# Side-chain swaps in a nanobody against a YCII-related protein

The target is a YCII-related domain-containing protein from Actinomycetota.

Target sequence: MKYAMLIYGDDSQWVDLPGEEKVKLRAEEMPRWVALFEELQKADPDVSGHELDGRTTAKVVRVRDGERIVTDGPFAETKEVVGGVFLADLPDLDEAIRLASQIPVAEMGSIEIRPVVQ

Starting nanobody, numbered sequentially along the chain: QVQLQESGGGLVQPGGSLRLSCAASGSISSRYDVGWYRQAPGKQRELVAAINSNGGAYYADSVKGRFTISRDNAKNTVYLQMNSLKPEDTAVYYCTAFRGRLSPVYWGQGTQVTVSS

A model of the two together, with the target as the first chain:
């Protein structure tokens, strides 16, 4: 079954970091991301994931009574915002939970798992 | 697609130097972070050095002060200058390219570095 994994975290500290410090933090996490993606690719060779830009780049679009309404920022004002998404075809929800628990952000943020309607 | 080609490995005596190169195809080298990993026989891959798209660099403690990573965006190439080499630096060295934490990681084929008297 295909699952969407929505990665939520607080990006405010990340955005303002000096470039050297960002390299260090990415480098420290990279072995865990590599191991995770290697395992995901074994289960789903077509797995895809995308890191999203910071919350200040977000736009929310609504249509009400035929009128287009565009607002800045994420849909909800929370400390955690969606910062990444990937889709993976996995055997079941238990496996999806196991793999999501290996995502580094899960230690400080949240991973929302939802089955994709098929 | 990103294709990576390592070069510059070889046999060198302790205390010697080597310069590894990682040449990337395509127009993405200026947007990607590039890392050098190594794997010795029977050991896990370990990160040795990394350089981001803005030129910031990271080094593992075991190589700090001896290795220098640099990039030449005009040539789509990242270099790892390895000085004061020790037998424990013996490994297959891989370059990697990645953009963000969730994108696929691209790997080269590896180049052998052997430090032996």

All structures and binding effects here are computed predictions, not measurements.

## Aspartate 33 to threonine, glycine 56 to serine, tyrosine 58 to leucine

Where does this CDR1 and CDR2 mutant land relative to the starting nanobody?

Result: On par in predicted binding. Neither settles into a reliable pose, so contacts offer no explanation. The start remains the parent sequence, the best so far and the basis for further swaps.

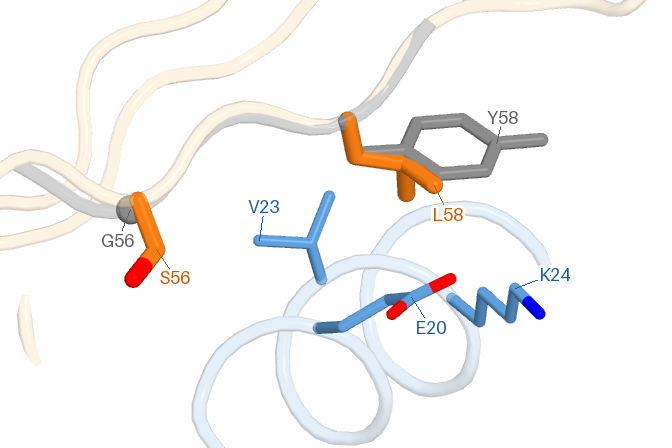
Leu58 and Ser56 near target Glu20, Val23 and Lys24, with old side chains gray, new ones orange and target residues blue. In every panel, a dashed line is a polar contact in that particular model; a bond that most other predictions lack is treated as absent in the text.

## Glycine 100 to glutamate

Does adding this acid to CDR3 compromise binding?

Result: No, predicted binding is about the same. The pose stays uncertain, and the swap is not kept.

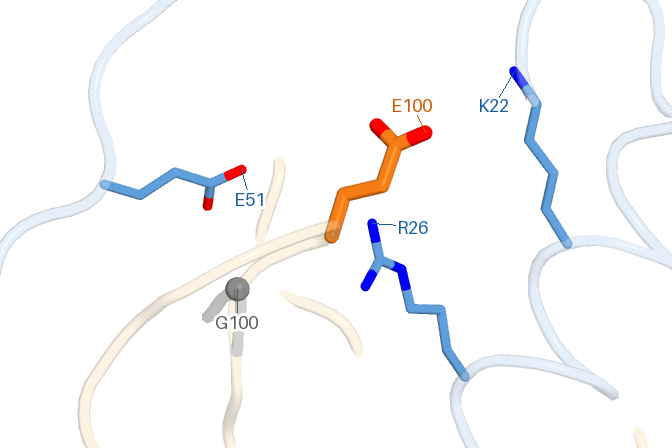
Glycine 100 to glutamate, with target Lys22, Arg26 and Glu51.

## Tyrosine 58 to glutamate, leucine 102 to alanine, serine 103 to glycine

Do these swaps hurt the nanobody's binding?

Result: No, modelled binding is essentially unchanged. An acid in CDR2 and two trimmed CDR3 residues leave the pose unresolved, and the parent sequence stays.

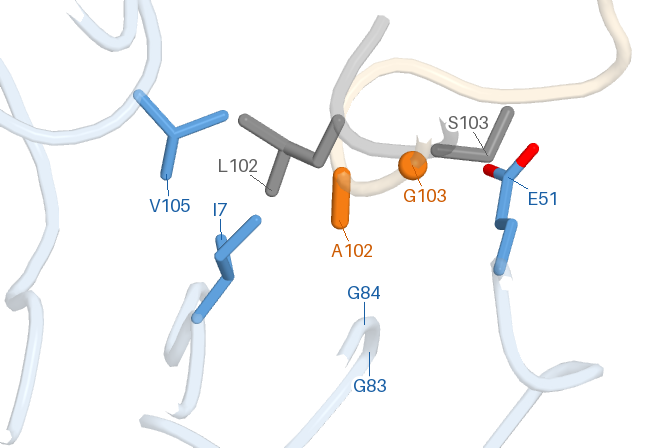
The new Ala102 and Gly103, with target Ile7, Glu51 and Val105.

## Arginine 101 to methionine

Does this CDR3 mutant retain less affinity than the parent sequence?

Result: No, its predicted affinity is similar. A pose does emerge, with Met101 against target Trp33 and a backbone hydrogen bond to target Glu51, but it brings no clear advantage and the swap is dropped.

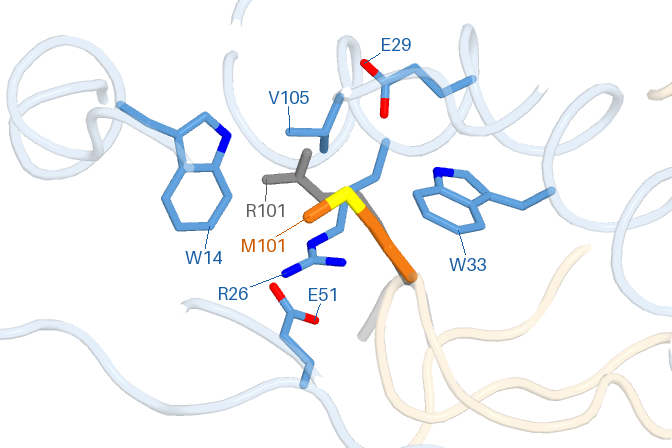
Arginine 101 to methionine, with target Trp33 and Glu51.

## Aspartate 33 to glycine, tyrosine 58 to lysine, arginine 101 to tyrosine, leucine 102 to serine

Where does this mutant, altered in all three CDRs, land relative to the parent sequence?

Result: Below it in predicted binding, so it is discarded. Neither has a dependable pose from which to trace the loss.

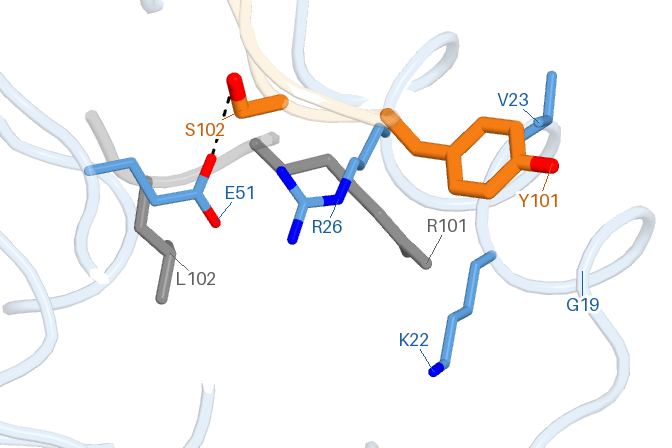
The new Ser102 and Tyr101, with target Val23, Arg26 and Glu51.

## Serine 103 to alanine

Does removing this CDR3 hydroxyl compromise binding?

Result: It doesn't; it strengthens predicted binding. The nanobody takes a defined pose, with Ala103 against target Glu51. A methyl group may be easier to bury here than a hydroxyl, which needs a hydrogen-bond partner. This mutant becomes the parent sequence.

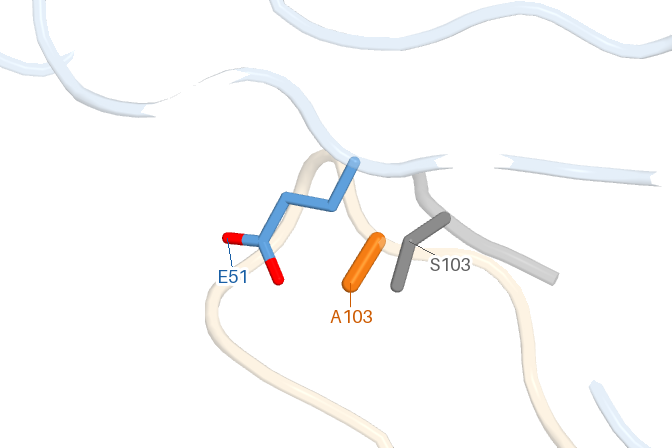
Serine 103 to alanine, with target Glu51.

## Proline 104 to arginine

Does this CDR3 swap hurt binding?

Result: Yes, it hurts modelled binding. Pro104 rests against target Phe37, Gly49, His50, Glu51 and Phe86, whereas the mutant has no reliable pose. In this arrangement, the compact ring probably fits the aromatic patch and steadies the loop. Proline stays.

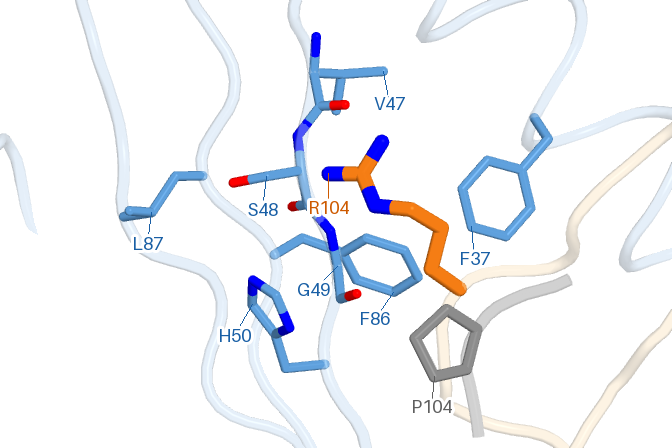
Proline 104 to arginine, with target Phe37, His50 and Phe86.

## Aspartate 33 to glycine, phenylalanine 98 to tyrosine, arginine 101 to tyrosine

Does this mutant retain less affinity than the parent sequence?

Result: Yes, it is predicted to retain less, and is set aside. In the parent, Asp33 and Arg101 form salt bridges with target Arg26 and Glu29 respectively, while Phe98 in CDR3 lies against target Arg26 and Met30. Losing both bridges may explain why the pose becomes uncertain.

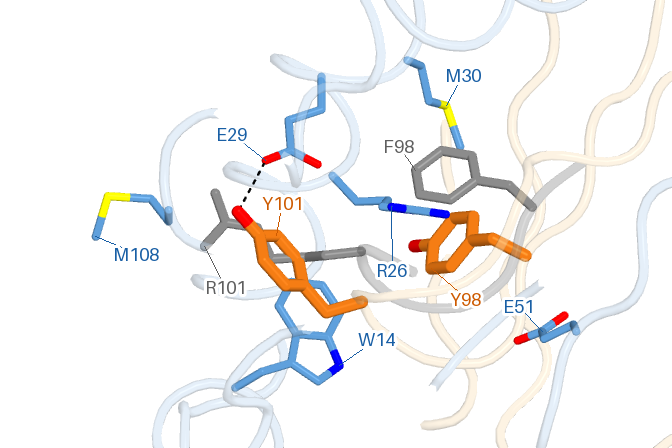
The new Tyr101 and Tyr98, with target Arg26, Glu29 and Met30.

## Aspartate 33 to tyrosine, arginine 99 to glycine, alanine 103 to proline, proline 104 to threonine

Where does this mutant land relative to the parent sequence?

Result: Below it in computed binding, with no settled pose. It gives up Asp33's salt bridge to target Arg26, Arg99's bridges to target Glu51 and Asp53, and the packing residues at 103 and 104. Any of these could matter, and none of the swaps is kept.

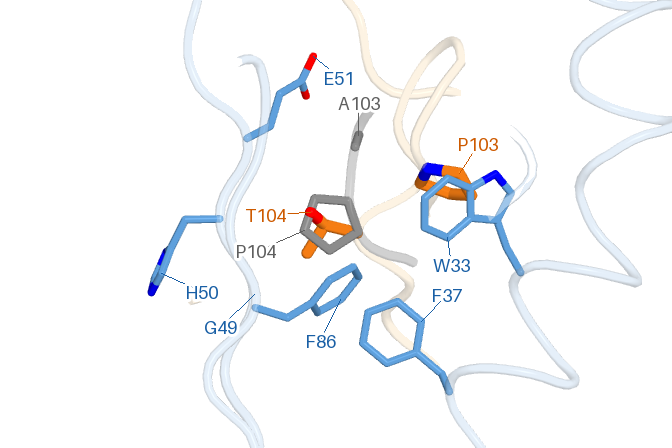
The new Thr104 and Pro103, with target Phe37, Glu51 and Phe86.

## Threonine 96 to valine, glycine 100 to tyrosine, proline 104 to lysine

Do these CDR3 swaps compromise binding?

Result: No, predicted binding is intact, in a shifted pose. Tyr100 meets target Arg26, Trp33, Phe37 and Glu51, where glycine made little contact. Lys104 leaves proline's patch for target Gln41 and hydrogen-bonds to the backbone of target Pro45. However, Val96 only grazes target Val34, which threonine packed against, and binder Arg31 loses its salt bridge to target Asp53. Gains and losses seem to cancel, and the parent sequence stays.

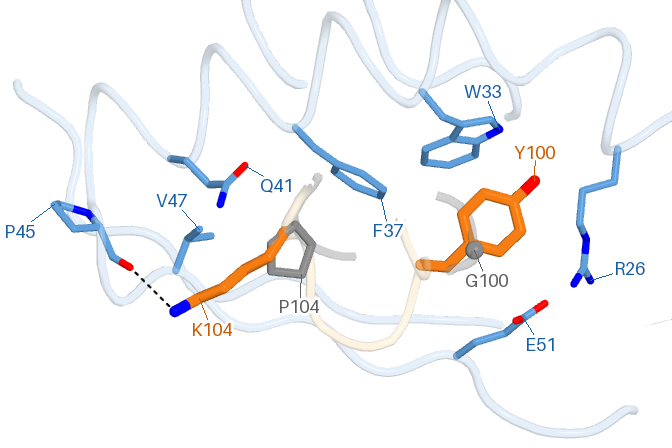
The new Lys104 and Tyr100, with target Trp33, Phe37, Gln41 and Pro45.

## Arginine 31 to tyrosine, aspartate 33 to glutamate, arginine 101 to glycine

Do these CDR1 and CDR3 swaps hurt binding?

Result: Yes, predicted binding suffers, and they are dropped. The three original residues form salt bridges with target Asp53, Arg26 and Glu29 respectively, and Arg101 also lies against target Trp14 and Met108. Disturbing all three plausibly accounts for the mutant's unresolved pose.

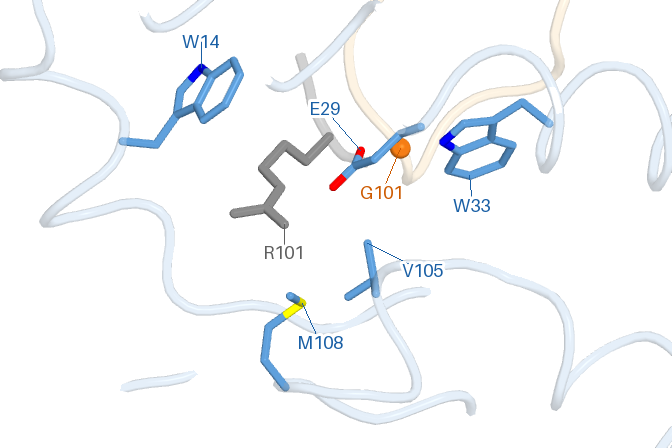
Arginine 101 to glycine, with target Trp14, Glu29 and Met108.

## Glycine 35 to lysine

Does this CDR1 mutant retain less affinity than the parent sequence?

Result: Yes, its computed affinity is lower. Gly35 just brushes target Met30, and with lysine no clear pose remains. There may be too little room for a long, charged side chain. Glycine stays.

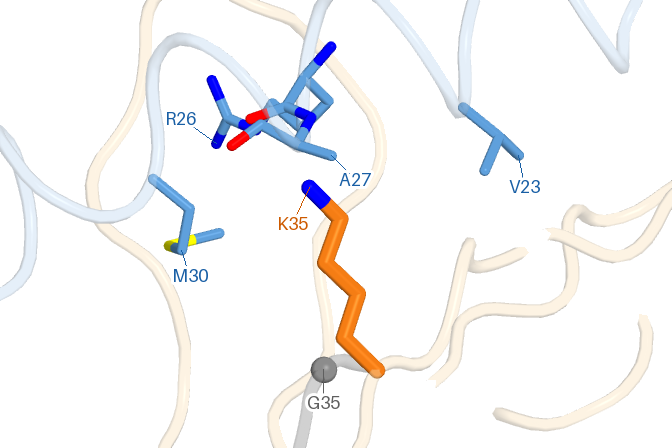
Glycine 35 to lysine, with target Arg26, Ala27 and Met30.

## Valine 34 to methionine, glycine 100 to arginine, arginine 101 to tyrosine, leucine 102 to glycine

Where does this mutant land relative to the parent sequence?

Result: Far above it in predicted binding, and it becomes the new parent. The pose shifts. Where Gly100 made only glancing contacts, Arg100 lies against target Trp14 and Arg26 and takes over Arg101's salt bridge to target Glu29. Tyr101 covers target Ile7, Gly83 and Val105, formerly Leu102's partners, adds target Gly9, Glu51 and Gly84, and hydrogen-bonds to target Asp11. Gly102 touches the target only lightly, and Met34 in CDR1 has no lasting contact.

Tyr101 also appears in two weaker mutants, so its value probably depends on context: here arginine preserves the charge and glycine may clear space for the ring. No swap can be credited alone.

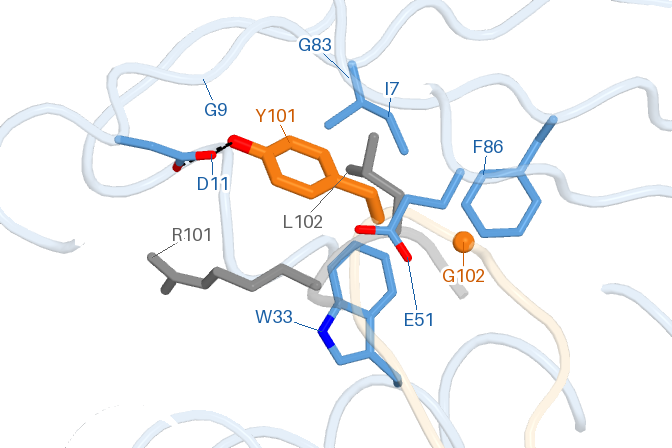
The new Tyr101 and Gly102, with target Ile7, Asp11, Trp33 and Glu51.

## Asparagine 54 to valine, tyrosine 58 to lysine, proline 104 to arginine

Do these CDR2 and CDR3 swaps compromise binding?

Result: They don't; they strengthen predicted binding, and all three are carried forward. Val54 meets target Val23, whereas asparagine had no steady partner. Tyr58 lay against target Lys24; Lys58 instead runs along target Ala27, Glu28 and Pro31, forming a salt bridge with the glutamate. Arg104 rests on target Gln41 and hydrogen-bonds to the backbone of target Pro45 and Val47. As the pose shifts, framework Arg45 gains a salt bridge to target Glu38, while binder Arg31 loses its bridge to target Asp53.

Arg104 alone hurts predicted binding in an earlier parent, where proline is well packed. In this parent proline only skims target Gly49, so replacing it probably costs less.

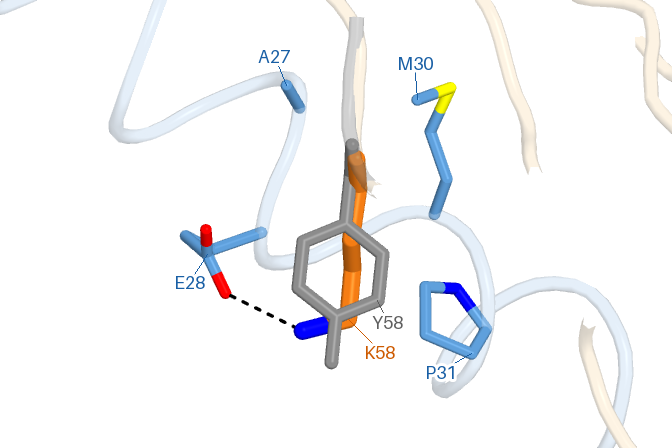
Tyrosine 58 to lysine, with target Ala27, Glu28, Met30 and Pro31.

## Alanine 57 to valine, lysine 58 to arginine, valine 105 to leucine

Do these CDR2 and CDR3 swaps hurt binding?

Result: Yes, modelled binding weakens, and the parent sequence stays. Arg58 hydrogen-bonds to the backbone of target Glu28 but lacks lysine's salt bridge. Leu105 loses valine's contact with target Phe37, and Val57, like alanine, hardly reaches target Ala27. Binder Leu47, Asn52 and Arg104 also lose packing, suggesting that the extra bulk loosens the fit.

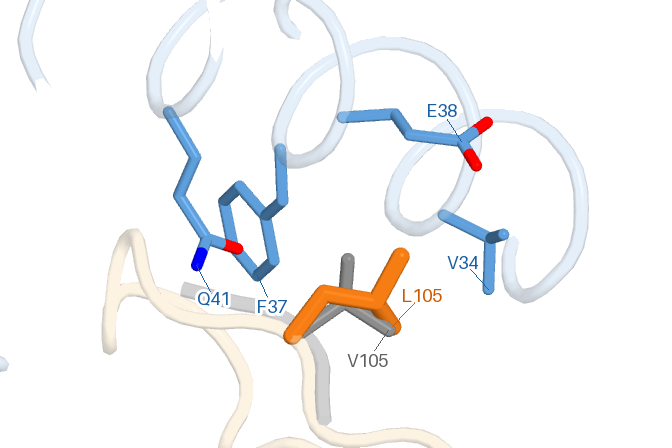
Binder valine 105 to leucine, with target Val34, Phe37, Glu38 and Gln41.

## Arginine 31 to asparagine

Does this CDR1 mutant retain less affinity than the parent sequence?

Result: No, it is expected to retain about the same. Arg31's salt bridge, now with target Glu51, disappears, and asparagine finds no steady partner. The bridge may be dispensable because binder Arg100 pairs with the same glutamate. The swap is not kept.

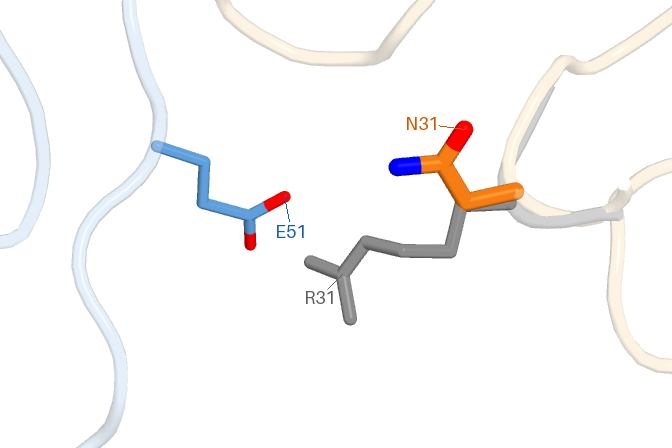
Arginine 31 to asparagine, with target Glu51.

## Lysine 58 to glutamate, glycine 102 to asparagine, arginine 104 to phenylalanine

Where does this mutant land relative to the parent sequence?

Result: Far below it in predicted binding, with no reliable pose, so it is discarded. Glu58 would likely repel target Glu28, lysine's partner. Phenylalanine's side chain cannot donate hydrogen bonds to target Pro45 and Val47, and Asn102 may crowd target Phe37 and Phe86, which glycine just grazes. Their shares of the loss cannot be separated.

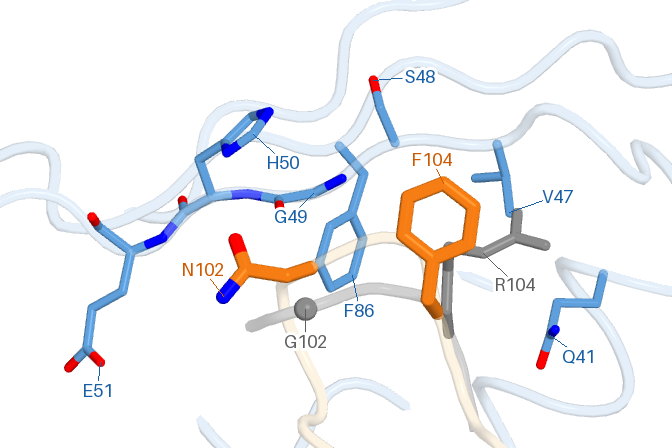
The new Phe104 and Asn102, with target Gln41, Val47 and Phe86.

## Arginine 99 to lysine

Does this CDR3 swap compromise binding?

Result: No, computed binding is intact. Arg99 now only brushes target Phe37 and Gly49; lysine keeps the charge and a light touch on that phenylalanine, so little seems at stake. Arginine stays.

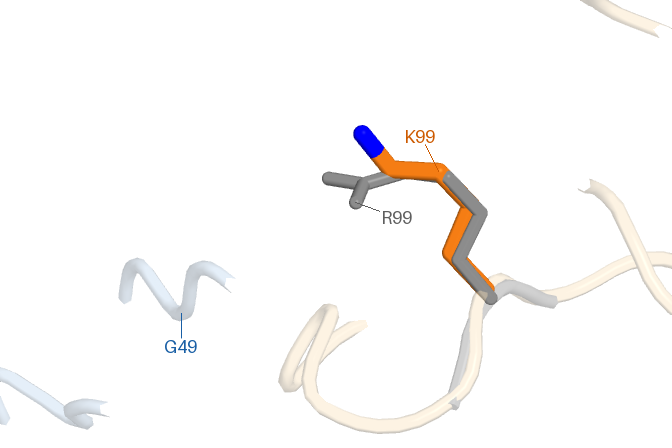
Arginine 99 to lysine, with target Gly49.

## Isoleucine 51 to threonine

Does this CDR2 swap hurt binding?

Result: No, predicted binding is essentially unchanged. Both residues make only marginal contact with target Met30, which may explain the tolerance. The parent sequence stays.

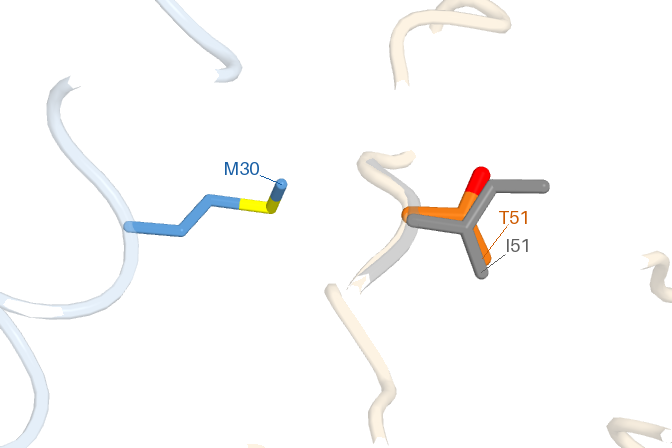
Isoleucine 51 to threonine, with target Met30.

## What this target wants from a binder

The best design carries Met34, Val54, Lys58, Arg100, Tyr101, Gly102, Ala103 and Arg104. It has a confidently modelled interface and far better predicted binding than the start.

Final sequence: QVQLQESGGGLVQPGGSLRLSCAASGSISSRYDMGWYRQAPGKQRELVAAINSVGGAKYADSVKGRFTISRDNAKNTVYLQMNSLKPEDTAVYYCTAFRRYGARVYWGQGTQVTVSS

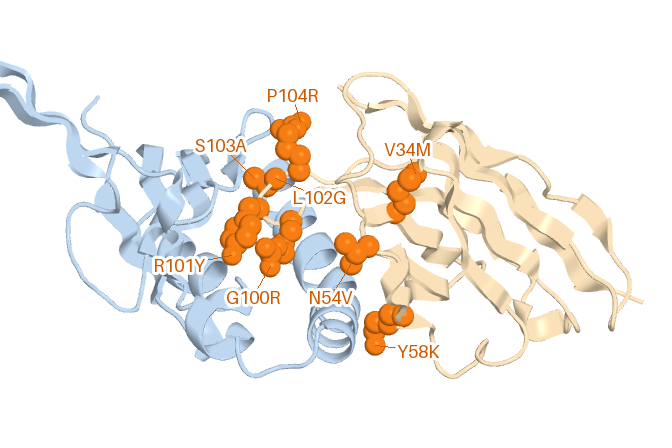
The final complex, with the target pale blue, the binder pale orange and side chains that differ from the start as orange spheres.

The predictions favor a CDR3 that spans the target's helical face and neighbouring strands. Aromatic Tyr101 covers target Ile7, Trp33 and Val105 and pairs its backbone with that of target His50. Arg100 forms a salt bridge with target Glu51, despite the like charge of target Arg26 nearby. Small residues suit binder positions 102 and 103, and in this remodelled loop Arg104 supplies hydrogen bonds to the target backbone at Pro45 and Val47.

Along the helical face, they favor hydrophobic packing flanked by positive charges. Binder Phe98 and Val105, with framework Tyr37 and Trp107, together cover target Met30, Trp33, Val34 and Phe37, while binder Val54 meets target Val23. Binder Lys58 and Arg45 complement target Glu28 and Glu38.

They disfavor lysine at binder position 35, combined extra bulk at 57, 58 and 105, and an acid at 58 together with Asn102 and Phe104. Replacing Pro104 alone while it is well packed is also unfavorable. In the final pose, the swaps tried at 31, 51 and 99 make little predicted difference.